Tuning a nanobody against a dienelactone hydrolase

The surface this nanobody covers on an alphaproteobacterial dienelactone hydrolase is made of neighboring helices, flanked by the enzyme's N-terminus and its C-terminal tail. It mixes nonpolar patches with charged side chains and exposed backbone.

Target sequence: MTITTRPIEYKDGKTDCVGYLAWDETYADPKPCVLINHAWGGLDGFAQDKAIQMAALGYVGFCLDNYGNGALPETVEEKSALMGPLKDDRAALLKRLKAGYKAAAALDEVDEKAMAAMGFCFGGLCTLDMARAGLDLKAAISFHGLLDAPDLPKKKIKAKVLVAHGWDDPMATPDAVVTLGEELTAAKCDWQLHGYGQTTHAFMVPEANNKDMGLMYNADSARRATLAAQDLLGEVFGDHGIDAA

Starting nanobody: QVQLVESVGGLVQPGDSLRLSCAASGPTDSIILMAWFRQVPGKEREFVSHILTTGRIRYADSVEGRFTISRDSAKRTVYLQMNTLAPEDTAAYYCAALTVDSTTRSGNDGLFSWGQGTLVTVSS

Predicted structure:
């Protein structure tokens, strides 16, 4: 195993984007690709570690640069200034997401017929929007995501959807989760919800430690959500069956 | 961190079988999968097999049908049963674990925790 990483330059109209590719270069043939949508902090070390984790499992990991220009906002104000325009214009966000999807699908390392997406916080919203837009994804996995549906034309959801959600998440309350379940039921897609008790926003992020804002790492919920996501990826990419426990 | 200890490997004849074990210790509740890798001297380390905590298994194409990964859920031990061994299977075999909190900032190769490795030699 020799995990290699490189920047991938791509464009969305006039906006320059710098994606992050991770793969095991010891493989000669194209592999299934897992797209990774970053949280509001941009394509940072957390997102990069998820791409490398996918490469360690024998997939291609590809982080989208959804802010463009490799932006890494640090303050709440900077993060809001980059995320807000995309949240408020879901058509522009979808165009950005499609640019990253196409860039990944064009890579020699990627089997374009075997693609999935996952995302965290804002990236959860991005991932759900890719699925809602009918992109050719085998799976779409949202971790502590924003859940609100866009005001865009509905498409057939091709992806199997997994939503891993903290029940105490102040960014998406139980009512928002139920509304998403109603949306996905009406779309007649294959979907599942994993609700974790005593679990807030950012529960996947080891450095999350702000109880007053509801941003807390939860090791048990993170482990359970990670295992559920990897099991779904194995299912849709045709990995071997379950060993007897 | 999680610590991994492989069993002693061995010298075998072509067509023989050998079973490796790997015992995990420390914060083993953080493990999300355990894996086997191998390294031929002068080559890169290559994937052999993994098993998720949920029981889902994957094999490299080169070993599928000949090797079997399994586990002892009571002891946090993973096994590699190697059947129909050939000279091409000669390598150092490494146990590995992926944990929920693994990061490249800890210096892990591909986010894995690694055992010391054990040599398996199939005589030509």
């Amino acid at each position: 195993m020799t995990i290699t990483t490189r920047p991938i330059e791509y464009k969305d109209g006039k906006t320059d984007c710098v994606g992050y590719l991770a793969w095991d270069e010891t493989y000669a043939d194209p592999k299934p690709c897992v797209l990774i949508n970053h949280a509001w902090g941009g394509l940072d070390g957390f997102a990069q570690d998820k791409a490398i984790q996918m490469a360690a499992l024998g997939y291609v990991g590809f982080c989208l640069d959804n802010y463009g220009n490799g932006a890494l906002p640090e303050t709440v104000e900077e993060k809001s200034a980059l995320m807000g325009p995309l949240k408020d214009d879901r058509a522009a966000l979808l165009k950005r997401l499609k640019a990253g999807y196409k860039a990944a699908a064009a890579l020699d390392e990627v089997d374009e017929k075997a693609m999935a997406a996952m995302g965290f916080c804002f990236g959860g919203l991005c991932t759900l929007d890719m699925a809602r837009a009918g992109l050719d994804l085998k799976a779409a996995i949202s971790f502590h995501g924003l859940l609100d549906a866009p005001d865009l034309p509905k498409k057939k959801i091709k992806a199997k959807v997994l939503v891993a959600h903290g029940w105490d998440d102040p960014m998406a309350t139980p009512d928002a989760v139920v509304t998403l379940g109603e949306e996905l039921t009406a779309a007649k897609c294959d979907w599942q919800l994993h609700g974790y008790g005593q679990t807030t926003h950012a529960f996947m992020v080891p450095e999350a430690n702000n109880k007053d804002m509801g941003l807390m790492y939860n090791a048990d919920s993170a482990r359970r959500a990670t295992l559920a996501a990897q099991d779904l990826l194995g299912e849709v990419f045709g990995d071997h069956g379950i060993d007897a426990a | 961190q999680v610590q991994l200890v492989e069993s002693v490997g061995g010298l075998v004849q072509p067509g023989d079988s050998l079973r490796l074990s790997c015992a995990a210790s420390g914060p083993t509740d953080s493990i999300i999968l355990m894996a086997w890798f191998r390294q031929v001297p002068g080559k890169e380390r290559e994937f052999v097999s993994h098993i998720l905590t949920t029981g889902r298994i994957r094999y490299a194409d080169s070993v599928e049908g000949r090797f079997t990964i399994s586990r002892d859920s009571a002891k946090r031990t993973v096994y590699l049963q190697m059947n129909t061994l050939a000279p091409e299977d000669t390598a150092a075999y490494y146990c590995a674990a992926l944990t929920v909190d693994s990061t490249t900032r800890s210096g892990n190769d591909g986010l894995f925790s690694w055992g010391q490795g054990t040599l398996v030699t199939v005589s030509s």

Residues are numbered sequentially along each chain, not by an antibody scheme. All structures and outcomes here come from computed models of the interface, not from measurements. Each mutant is built on the incumbent, the best design so far, and is compared with it.

The first mutant is I32V/R58T. In CDR1, I32 rests against target L227, while R58 in CDR2 hydrogen-bonds to the backbone of target L57 and lies against target D239. The pair is predicted to reduce affinity sharply. No reliable pose emerges, so the new contacts are unknown. Both side chains get shorter and may no longer reach their partners, but their effects cannot be separated.

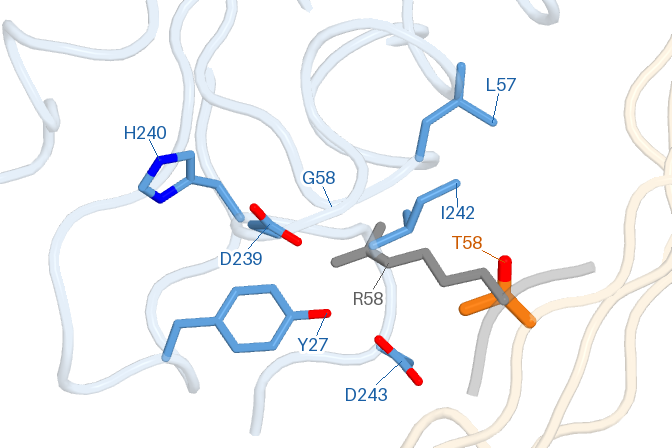
R58T near target L57 and D239, with the old side chain in gray, the new one in orange and target residues in blue. In every panel, a dashed line is a polar contact in that particular model; the description keeps to bonds found in a majority of the models.

T104V alters a CDR3 threonine that hydrogen-bonds to target D49 and touches target I52. Swap it in and the nanobody is expected to bind much like the incumbent. Valine keeps the I52 contact but has no hydroxyl to offer D49, and some CDR2 contacts with the target's tail also fade. That hydrogen bond appears dispensable, and the starting design stays.

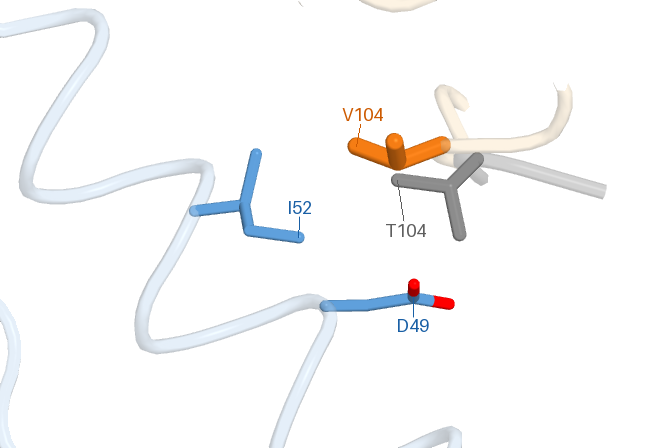
T104V beside target D49 and I52.

G55I/Y59K changes two residues facing the target's tail: G55 pairs backbone to backbone with target D243, and Y59 leans on target H240. Binding is expected to decrease, and the model cannot place the mutant with confidence. Isoleucine may crowd a turn suited to glycine, or lysine may be a poor substitute for an aromatic ring against histidine.

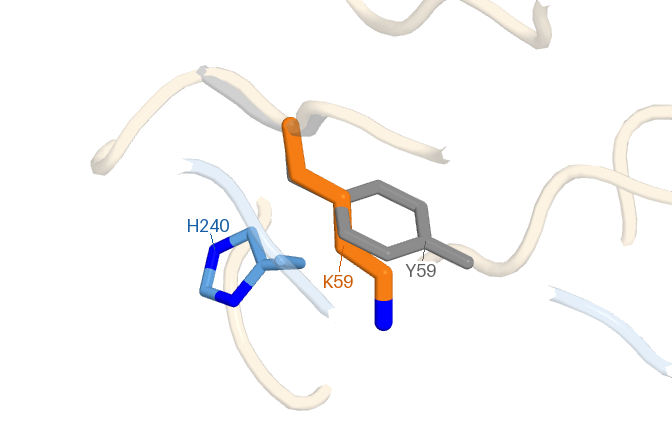
Y59K and target H240, with the mutant laid onto the earlier design's pose.

In S30G/I57M, the original serine only grazes target R223, whereas I57 makes a backbone hydrogen bond with target H240 and contacts target D243. In the model, the pair neither helps nor hurts. G30 still grazes R223, M57 only brushes D243, and the pose shifts. The binder's I32 leaves target L227 for Q53 and Q230, its L33 meets target A56, and framework hydrogen bonds to the target's N-terminus disappear. Gains and losses seem to cancel, and the mutant is set aside.

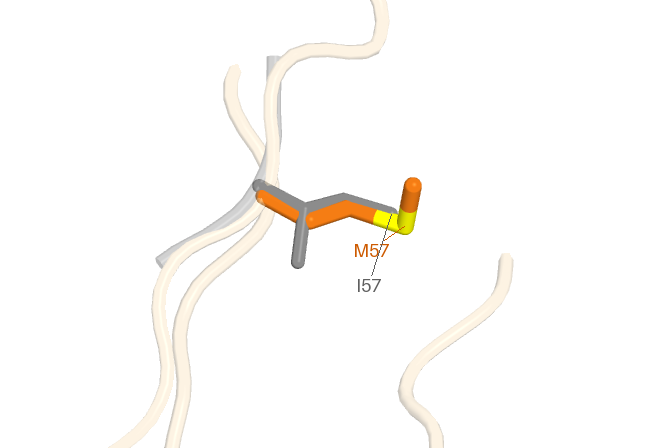
I57M, with the old binder laid onto the new pose and no target residue close enough to draw.

I57T changes that same isoleucine alone, with its links to target H240 and D243. It is predicted to preserve affinity. The threonine's backbone pairs with target G241 instead, and the binder's F47 reaches target M1 as framework hydrogen bonds to M1 and T2 are lost. Position 57 seems fairly tolerant, but the incumbent is unchanged.

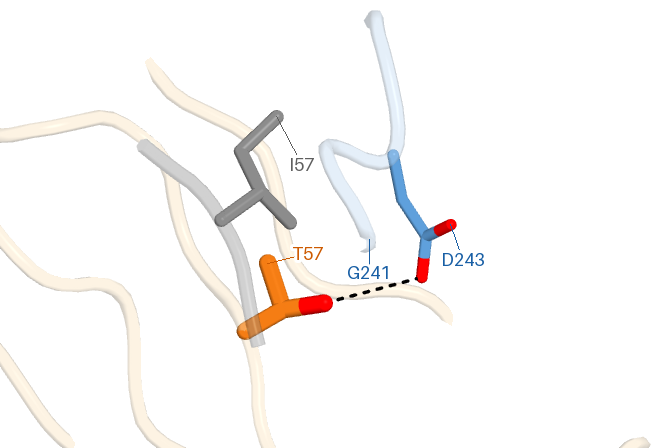
I57T beside target G241 and D243.

Y59H/R105T replaces the tyrosine lying on target H240 and a CDR3 arginine that forms salt bridges with target D49 and E207. With these in place, the nanobody ends up a weaker binder in the prediction, with no trustworthy pose. Threonine cannot make salt bridges and histidine offers a smaller ring, so either could be responsible.

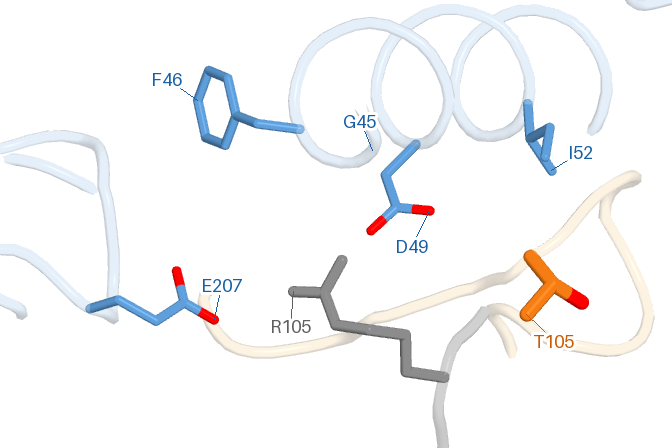
R105T near target D49 and E207, with the mutant laid onto the earlier design's pose.

L98P sits at the start of CDR3, where leucine only skims target Q53, L57 and Q230. Binding is expected to fall steeply, and again no dependable pose is found. Such light contacts do not explain the loss. More likely, proline, with its restricted backbone and missing amide hydrogen, distorts the base of the loop.

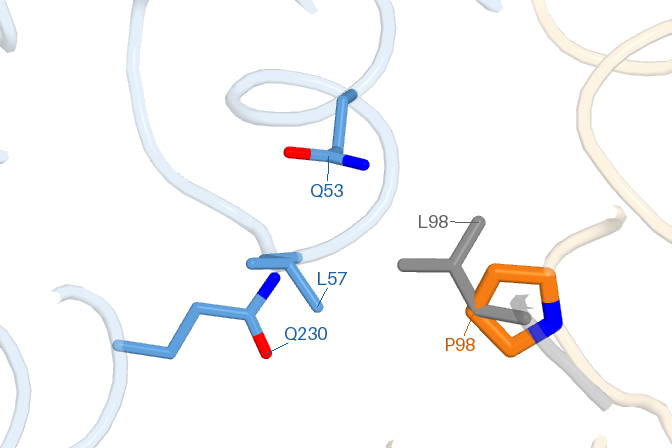
L98P near target Q53, L57 and Q230, with the mutant laid onto the earlier design's pose.

V100E changes a CDR3 valine lying against target A222 and R223. It helps binding in the model and becomes the incumbent. Glutamate keeps those contacts and adds a hydrogen bond to target Y217, probably because it combines a nonpolar stem with a polar tip that reaches farther. The positive charge of R223 may also suit it. Elsewhere, the binder's T54 gains a hydrogen bond to target D231 and its N108 meets target I3, while T103 and T104 release target D49.

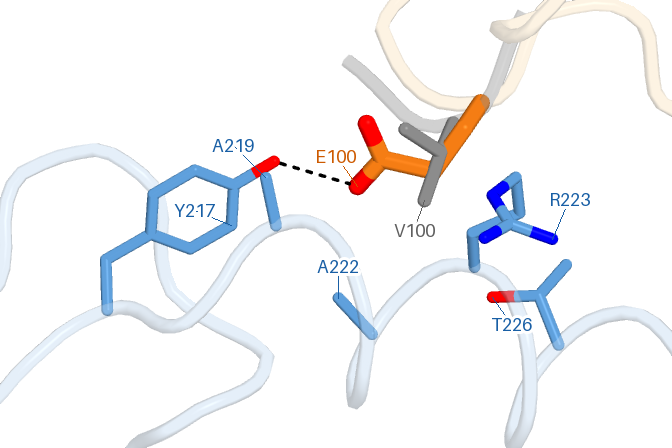
V100E among target Y217, A222 and R223.

N108Q/F112L alters the asparagine now touching target I3 and a phenylalanine that covers target M1 and A56. The pair is predicted to reduce affinity. Q108 adds a hydrogen bond to the I3 backbone, but L112 retains only M1, and the binder's E100 slips off target A222. Losing the broad ring is a plausible cause, though neither mutation is tested alone.

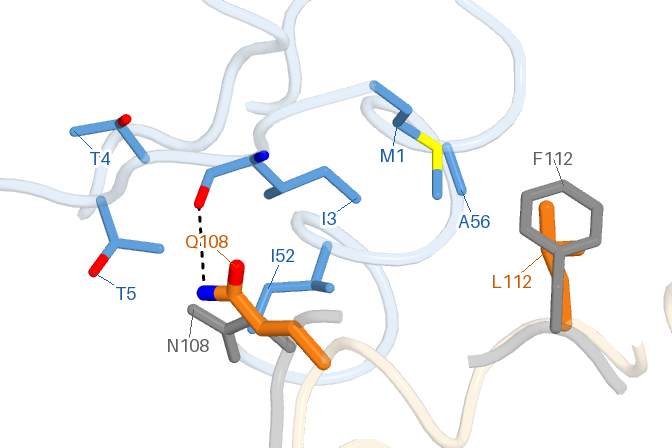
N108Q/F112L near target M1, I3 and A56.

D101P/N108D pairs the same asparagine, still against target I3, with an aspartate that has no consistent partner on the target. Swap these in and the nanobody is predicted to be a much stronger binder, making this the new incumbent. D108 lies along target T2 and I3 and hydrogen-bonds to the I3 backbone, while P101 just brushes target Y217. The binder's I32 also reaches target R223, and its R58 is no longer near the like charge of target K31. Proline may steady CDR3 in a useful shape, but the credit belongs to the pair.

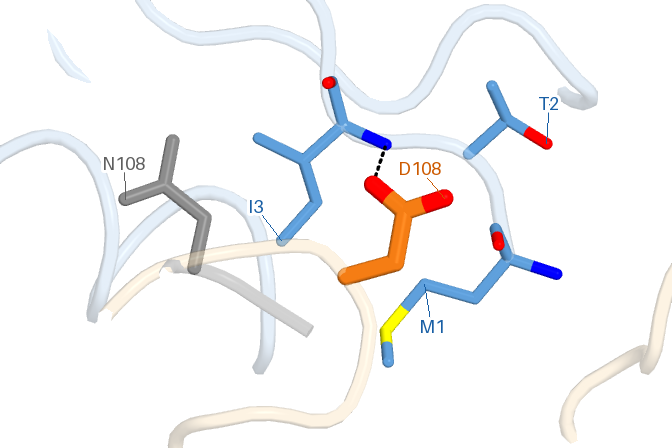
N108D beside target M1, T2 and I3, with the old binder laid onto the new pose.

D108R reverses the charge of the aspartate that contacts target T2 and I3. Binding is expected to stay level, so D108 is kept. Arginine gives up those contacts and only grazes target M1, and the binder's R58 loses its salt bridge to target D239, while L98 settles against target Q53. Evidently the modelled gain does not require an acid at 108.

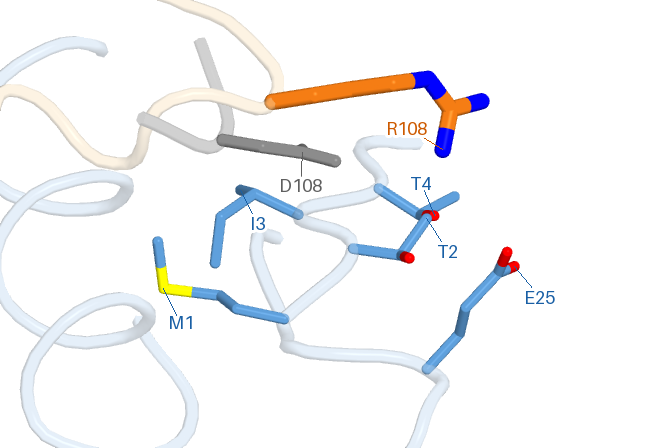
D108R near target M1, T2 and I3.

T53V/P101L changes two residues with only glancing contacts, T53 in CDR2 with target L227 and P101 with target Y217. The pair hurts binding severely in the model. V53 now presses on L227 and L101 on target P206 and Y217, but the pose shifts: the binder's I32 loses target R223 and L227, and its E44 loses the hydrogen bond to target T2. The added local packing may come at the cost of the overall fit.

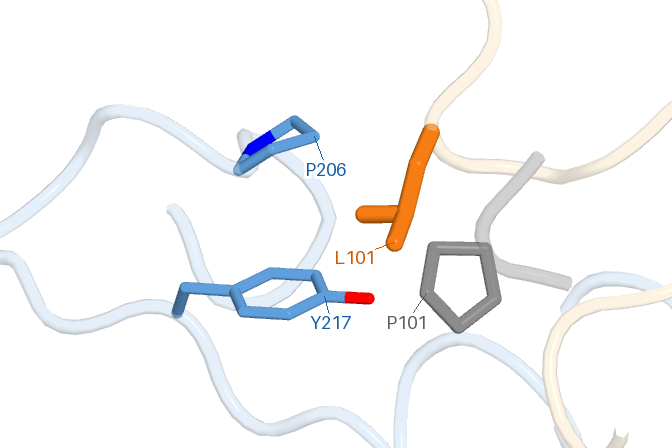
P101L beside target P206 and Y217.

L111F enlarges a CDR3 leucine that sits on target I52 and Q53. It is predicted to enhance affinity and becomes the incumbent. Phenylalanine keeps those contacts and extends to target D49, with no other contacts changing. The flat ring probably covers more of this helix without disturbing its neighbors.

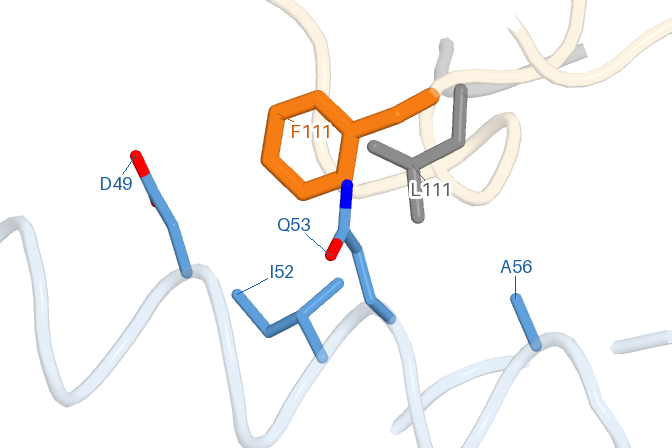
L111F against target D49, I52 and Q53.

T53I replaces the threonine that lightly touches target L227. Here the prediction is a weaker binder, so T53 stays. Isoleucine does pack against L227, but the binder's T54 and R56 lose packing against target D231 and D239, respectively, and I57 loses its backbone bond to target H240. Its D61 also nears the like charge of target D243. As with valine, a more nonpolar residue here may unsettle the surrounding contacts.

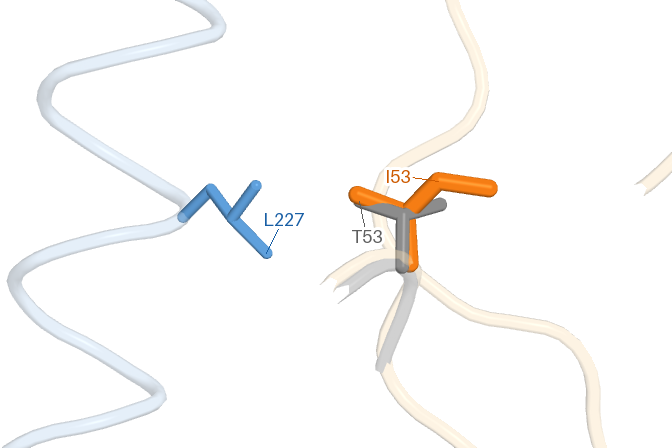
T53I beside target L227.

The best design overall is V100E/D101P/N108D/L111F, with a confidently modelled interface and far better predicted binding than the start.

Final nanobody: QVQLVESVGGLVQPGDSLRLSCAASGPTDSIILMAWFRQVPGKEREFVSHILTTGRIRYADSVEGRFTISRDSAKRTVYLQMNTLAPEDTAAYYCAALTEPSTTRSGDDGFFSWGQGTLVTVSS

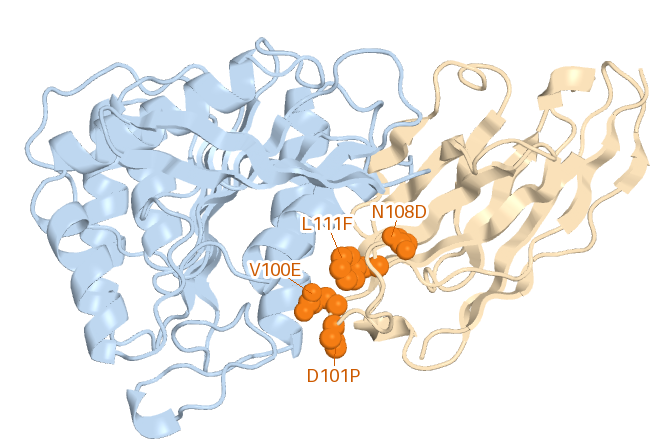
The final complex, with the target in pale blue, the binder in pale orange and side chains that differ from the start as orange spheres.

For this target, the predictions favor a glutamate at binder position 100, lying on target A222 and R223 and reaching Y217, and an aromatic ring at 111 over target D49, I52 and Q53. They favor proline at 101 together with aspartate at 108, although arginine serves about as well at 108, and positions 57 and 104 also accept substitutes.

The best model retains the binder's I32 against target L227 and F112 over target M1 and A56, with framework contacts at the target's N-terminus. Its CDR2 pairs with the tail's backbone through G55 and I57, sets Y59 on target H240, and offers R56 and R58 to the acidic target residues D231 and D239. Mutants altering binder positions 32, 55, 58, 59, 105 or 112 fare worse, though only in pairs, so each is a caution rather than a proven requirement. The predictions argue most directly against proline at 98 and isoleucine at 53, and more generally against gaining a local contact at the expense of those around it.